Mutating a minibinder against a bacterial PadR domain

The starting design was a 92-residue helical minibinder, modelled against the N-terminal domain-containing protein of a bacterial PadR transcription regulator.

Starting design: QKLHFTFTDFDKFSEAILQRLRQRQGMSPEEIERILERLLRYLRGRISDRLYRKVEEAFRALMRAVRRYGSDKDIIVLAFIAFFERVKRLLR

Target: MKRLRKPSPQAVSLFAALVLSPSEWRHGYDLSRETGLSSGTLYPLLARWKSAGFLDAEWRASAEAGRPPRQVYRLTAEGLAAARAATRARLPTTTFKEVTA

Predicted structure:
């Protein structure tokens, strides 16, 4: 059901980056680099998705002493389901039909 | 032809793959690997070794997703979108 608006391009980009490495824990800064999302956009999205159950998050110790630990993220089963739904909502609307015109 | 990969040709190539993935039969992991290996062979020598390695990393990540989620066409399509977008950014 699509009574709500379709997922944002930012959300699709983040899902895409995470499904490309589905079993790997990902640092936020790697996700920022891969998606092109600024930290001001990316980290609120990660926090929201963790809260929604789409992501697991763990703290990892920094290799460099004196630096704070950083979180790493991985999709949950619910996150994969959300990624699937986002793909269906985004692709039929914007990519295949509209681009060929 | 593969010798004429421009951004327009790359978009057509990616569109054809995405369309095929959504067909009822889809594409087998072996078929996916063969097609993408042709893309890698085409790019070899046409881009720097540094860029080639980054494209190869993206290819290997895609193949891990394909092998893990091969029956889930929506996830595979999303993984291909990520792969094609990453390659496009690298080649820009």
């Amino acid at each position: 059901m699509k009574r709500l608006r379709k997922p944002s391009p930012q959300a699709v980009s983040l899902f895409a980056a995470l499904v490309l490495s589905p079993s790997e824990w990902r640092h936020g800064y790697d996700l920022s680099r891969e998606t092109g999302l600024s930290s001001g956009t990316l980290y609120p999205l990660l926090a929201r998705w963790k809260s929604a159950g789409f992501l697991d998050a763990e703290w990892r110790a920094s290799a460099e002493a004196g630096r704070p630990p950083r979180q790493v993220y991985r999709l949950t089963a619910e996150g994969l389901a959300a990624a699937r739904a986002a793909t269906r909502a985004r692709l039929p609307t914007t990519t295949f039909k509209e681009v060929t015109a | 032809q593969k010798l004429h990969f421009t951004f327009t040709d790359f978009d057509k190539f990616s569109e054809a793959i995405l369309q095929r993935l959504r067909q009822r039969q889809g594409m087998s992991p072996e078929e996916i690997e063969r097609i993408l290996e042709r893309l890698l062979r085409y790019l070899r020598g046409r881009i720097s070794d540094r860029l080639y390695r980054k494209v190869e990393e993206a290819f290997r990540a895609l193949m891990r997703a394909v092998r893990r989620y091969g029956s889930d066409k929506d996830i595979i399509v999303l993984a291909f979108i990520a792969f094609f977008e990453r390659v496009k950014r690298l080649l820009r």

The binder's fourth helix lay across the target, with Leu78 against the target's Phe15, Ala16, Val19 and Ala83. Nearby, binder Asp72 and Asp74 formed salt bridges with target Arg84 and Arg88. The third helix covered the target's Leu20 and Pro22, and the first reached its Phe96. All structures and outcomes here came from computed predictions of the interface, not from measurement.

1. The first mutant combined S14A and E85Q, and predicted affinity rose. Neither position had held a steady contact before. Now Ala14 packed on the target's Phe96, as did binder Phe10 and Asp11, while Gln85 hydrogen-bonded to target Ser13 and lay against Thr100. Either mutation could have driven the gain. Both were carried into the parent sequence, the best design so far.

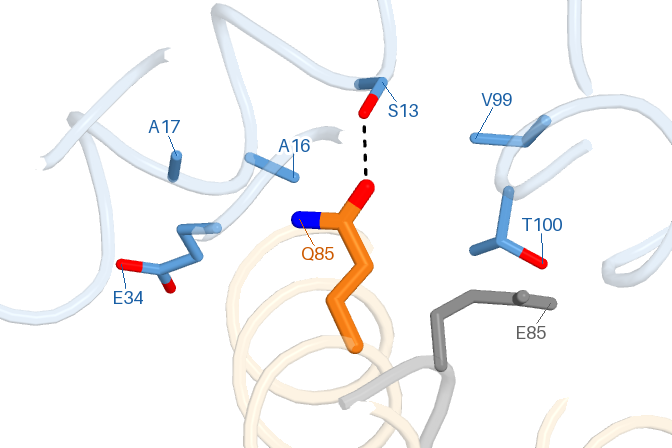
E85Q near target Ser13, Glu34 and Thr100, with the old side chain gray, the new one orange and target residues blue. The close-ups each come from a single predicted structure, whose polar contacts are dashed; the discussion ignores those that don't recur across predictions.

2. D74N scored below the parent sequence. Asparagine has much the same shape as aspartate but no charge, and the salt bridge to target Arg88 disappeared, along with packing on Arg84. A new backbone hydrogen bond with the target's Thr87 apparently could not compensate.

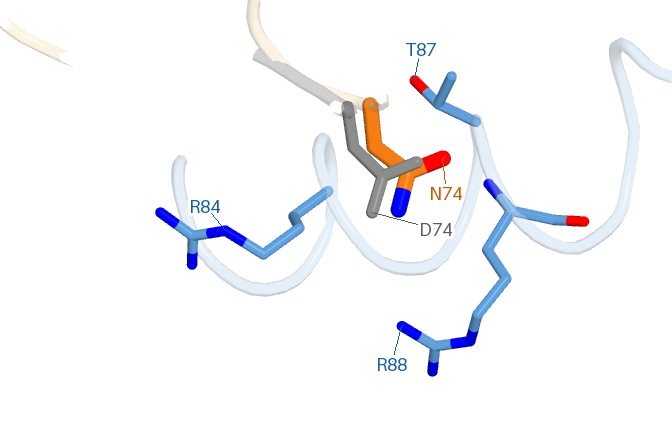
D74N beside target Arg84, Thr87 and Arg88.

3. With D74R, predicted affinity fell. The longer side chain reached the target's Leu91, but replaced the salt bridge with a positive charge close to target Arg88. Both substitutions thus suggested that this spot preferred an acid, and Asp74 stayed.

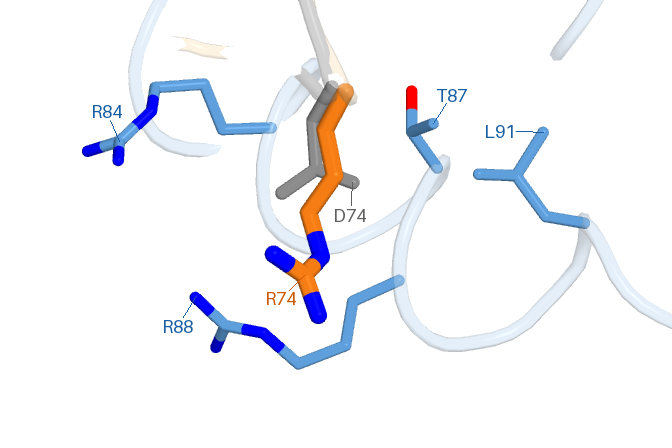
D74R among target Arg84, Thr87, Arg88 and Leu91.

4. F84Y, in the fourth helix, was less likely to bind, by the model. Tyrosine still packed on the target's Phe96, but binder Phe10 and Asp11 lost that residue, and Glu15 lost target Thr95. The added hydroxyl may have disturbed how the first helix sat.

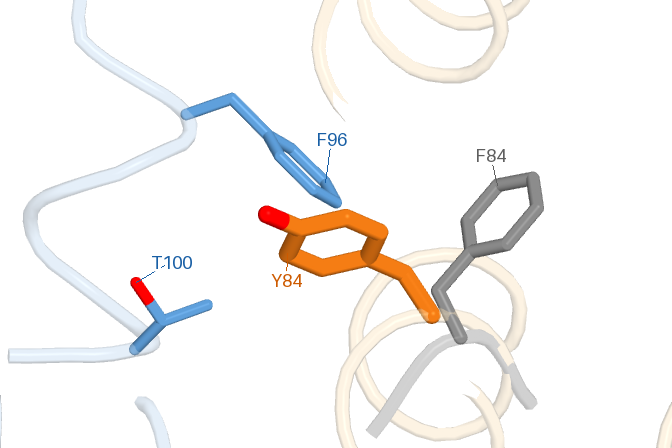
F84Y next to target Phe96 and Thr100.

5. Pairing L18F with D72E lowered predicted affinity. Phe18 extended the leucine's contact with target Phe96 to Leu91 and Thr95, and Glu72 kept the salt bridge to target Arg84. However, binder Phe10 and Asp11 came away from Phe96. The larger ring may have crowded them out, though the two mutations were not tested separately.

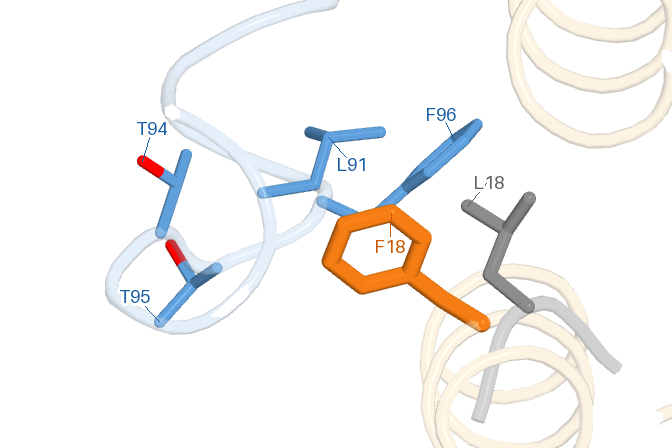
L18F with target Leu91, Thr94, Thr95 and Phe96.

6. The mutant carrying D11E and A65H scored below the parent sequence. Glu11 added target Lys97 to its Phe96 contact. His65, where alanine had made no steady contact, hydrogen-bonded to the backbone of target Val19 and Leu20 and packed on Pro22. Binder Ala61 lost Leu20, but these mostly richer contacts did not explain the decline.

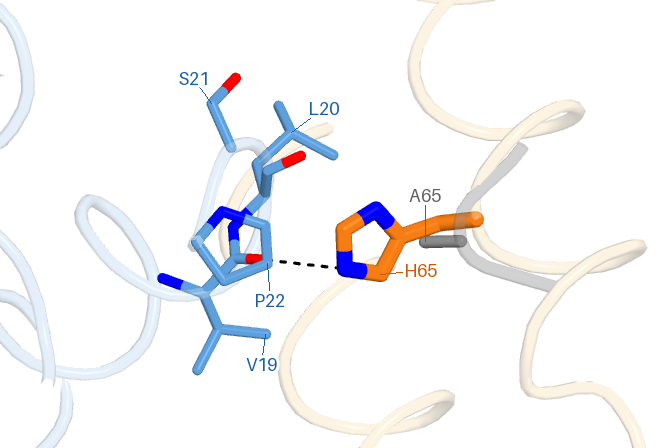
A65H alongside target Val19, Leu20, Ser21 and Pro22.

7. A61K left predicted affinity about level. Alanine in the third helix had rested on target Leu20, whereas lysine only grazed Leu20 and Ser21. Binder Arg86 lost its salt bridge to target Glu34 but also escaped the like charge of target Arg26, changes that may have offset each other. Ala61 was retained.

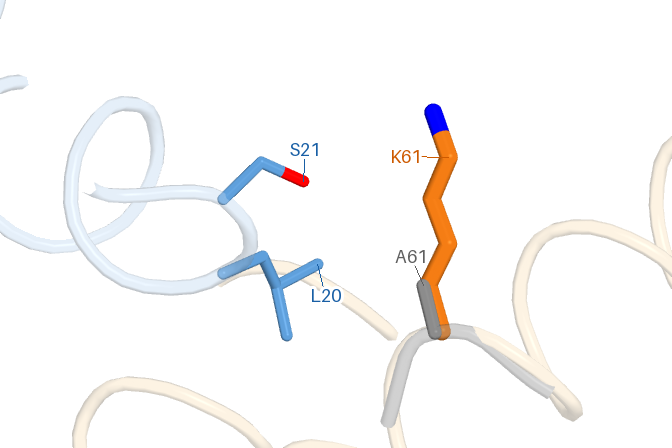
A61K near target Leu20 and Ser21.

8. With Y69R and L78M together, predicted affinity fell sharply. Tyr69 had covered the target's Pro22, and Leu78 had filled the largely hydrophobic patch around its Phe15, Ala16, Val19 and Ala83. The model could no longer place the binder reliably. Either the charged arginine or the more flexible methionine might have been responsible.

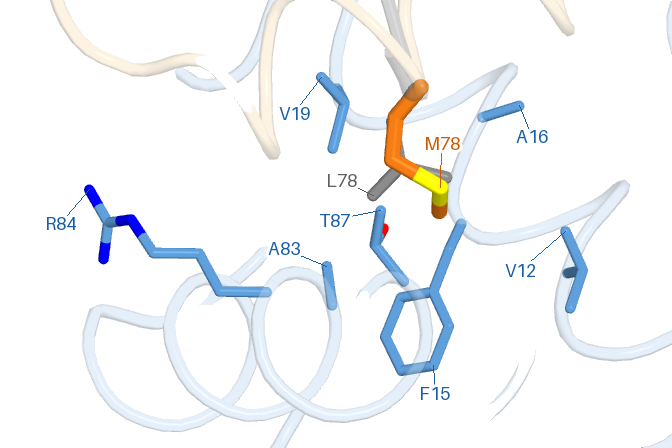
L78M with target Phe15, Ala16, Val19 and Ala83.

9. I81G was far less likely to bind, by the model. Isoleucine had spanned the target's Ala16 and Leu91, while glycine held no steady contact. The binder shifted, and its Phe10, Asp11 and Ala14 all left target Phe96. This hydrophobic side chain seemed to anchor much more than its own surroundings.

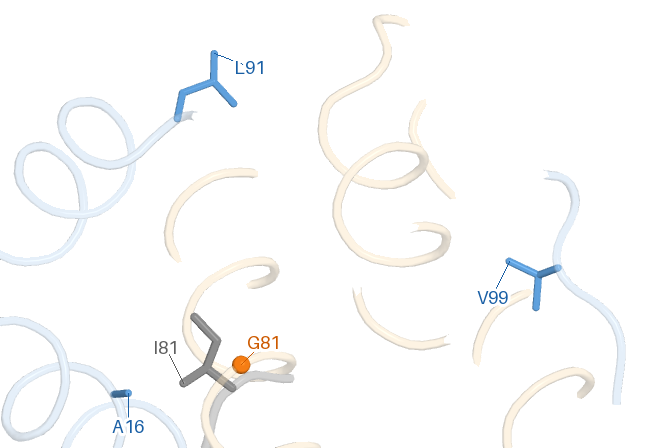
I81G facing target Ala16, Leu91 and Val99.

10. D74N returned alongside F84M, and the pair scored below the parent sequence. Met84 kept the phenylalanine's contact with target Phe96, while Asn74 again gave up the salt bridge to target Arg88. Since D74N had lowered predicted affinity by itself, it could account for this result, leaving methionine's effect unclear.

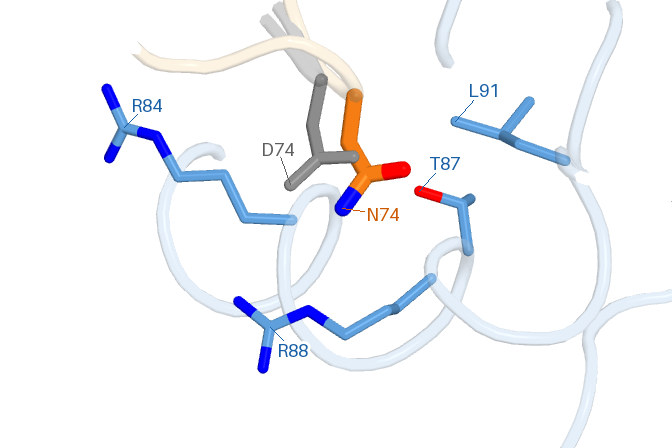
D74N amid target Arg84, Thr87, Arg88 and Leu91.

11. With A82G, predicted affinity rose sharply. Alanine had packed on the target's Ala16 and Leu20, and glycine only brushed those residues and Ala17. Meanwhile, binder Gln85 gained a hydrogen bond to the backbone of target Ser13, and Asp11 reached target Lys97. Glycine usually costs helix stability, but removing the methyl group perhaps let the two helices settle together more comfortably. This mutant became the parent sequence.

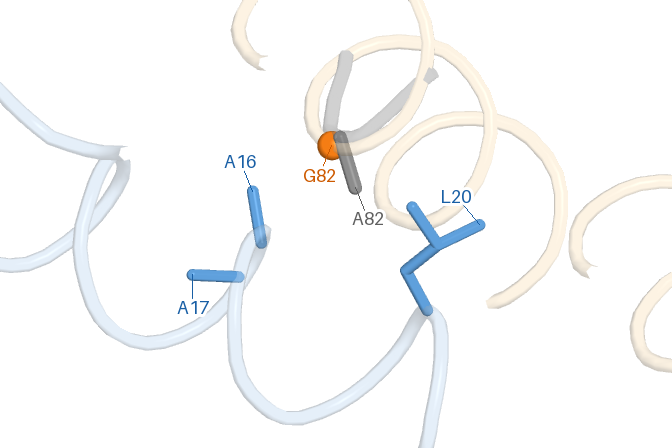
A82G opposite target Ala16, Ala17 and Leu20.

12. F84L scored about level with the new parent sequence and was not kept. Leucine preserved the packing on target Phe96, which binder Gln85 joined and Asp11 left. Considered alongside the tyrosine mutant, this suggested that a nonpolar side chain suited the position and that it need not be aromatic.

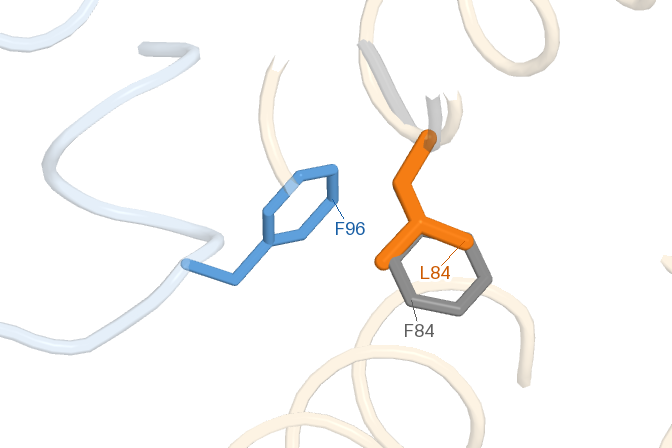
F84L beside target Phe96.

13. A65T with K88R made no clear difference to predicted affinity. Alanine had only skimmed target Leu20, whereas Thr65 hydrogen-bonded to its backbone and packed on Pro22. The binder's Arg88 stayed on target Phe96 but lacked the lysine's hydrogen bond to Thr100. Gains and losses may have cancelled, and neither mutation was kept.

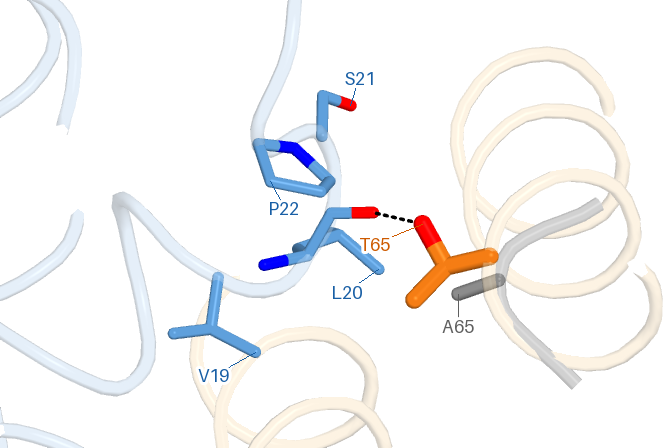
A65T alongside target Val19, Leu20, Ser21 and Pro22.

14. E15D was about as likely to bind as the parent sequence, by the model. The shorter acid kept both the packing on target Thr95 and the hydrogen bond to the Phe96 backbone, and added packing on Phe96. Binder Arg22 gained hydrogen bonds to the target backbone, while Lys88 lost its bond to target Thr100. Either length seemed acceptable, and Glu15 stayed.

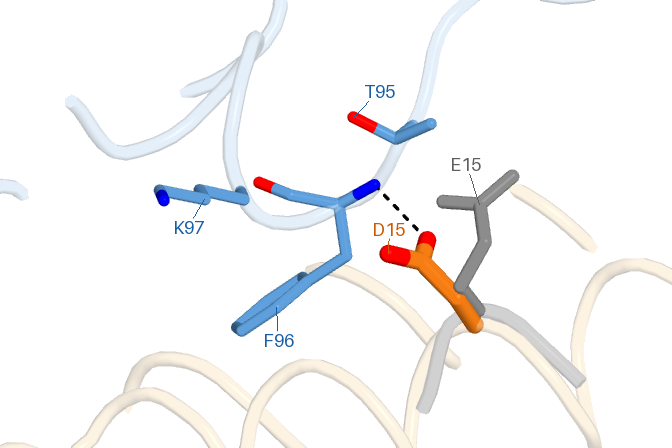
E15D near target Thr95, Phe96 and Lys97.

15. Combining Y42R and V77I left predicted affinity essentially unchanged. Position 42, in the second helix, had no steady target contact with either side chain. Ile77 packed on target Thr87 as valine had, so its extra carbon found no new partner. Neither mutation was carried forward.

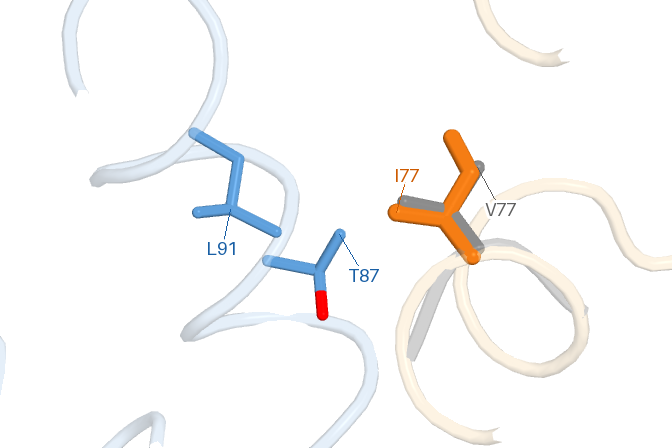
V77I with target Thr87 and Leu91.

16. R68Q scored on a par with the parent sequence. Arginine in the third helix had made only glancing contact with target Pro22 and Ser23, and glutamine made no steady contact. There was probably little to lose at this edge, and Arg68 remained.

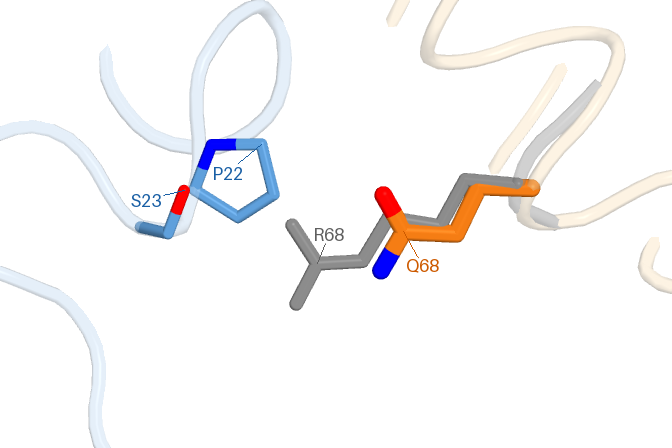
R68Q near target Pro22 and Ser23.

The best design was therefore the eleventh mutant, carrying S14A, E85Q and A82G. It scored far above the starting design, and its interface was predicted with confidence.

Final design: QKLHFTFTDFDKFAEAILQRLRQRQGMSPEEIERILERLLRYLRGRISDRLYRKVEEAFRALMRAVRRYGSDKDIIVLAFIGFFQRVKRLLR

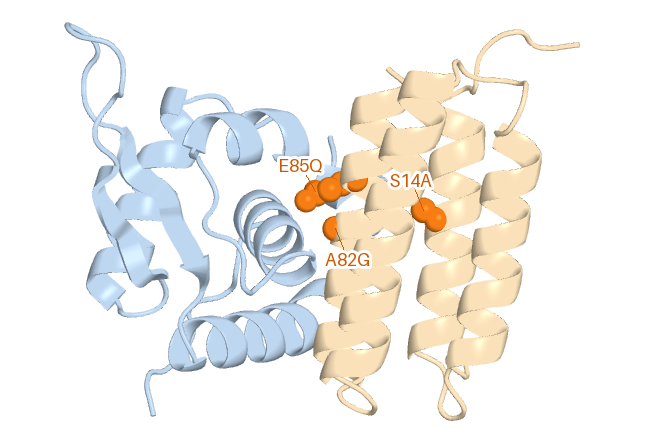
The final complex, with the target pale blue, the binder pale orange and side chains that differ from the start as orange spheres.

For this target, the predictions favored a fourth helix with bulk in some places and clearance in others. Binder Ile81 supplied hydrophobic bulk between target Ala16 and Leu91, while its neighbor, position 82, did much better as glycine than as alanine. Leu78 on the target's hydrophobic patch and Tyr69 on its Pro22 looked worth preserving, though they were only changed together. At one end, the model favored an acid at binder position 74 to meet target Arg88. At the other, it favored surrounding target Phe96 with the first helix and a phenylalanine or leucine at binder position 84. Small Ala14 and neutral, polar Gln85 were favored as a pair, with the glutamine hydrogen-bonding to target Ser13.

The predictions argued against stripping the side chain from binder position 81, placing a neutral amide or positive charge at 74, or using tyrosine at 84. They also gave no reward to the mutants with larger side chains at 18 or 65, despite their added contacts.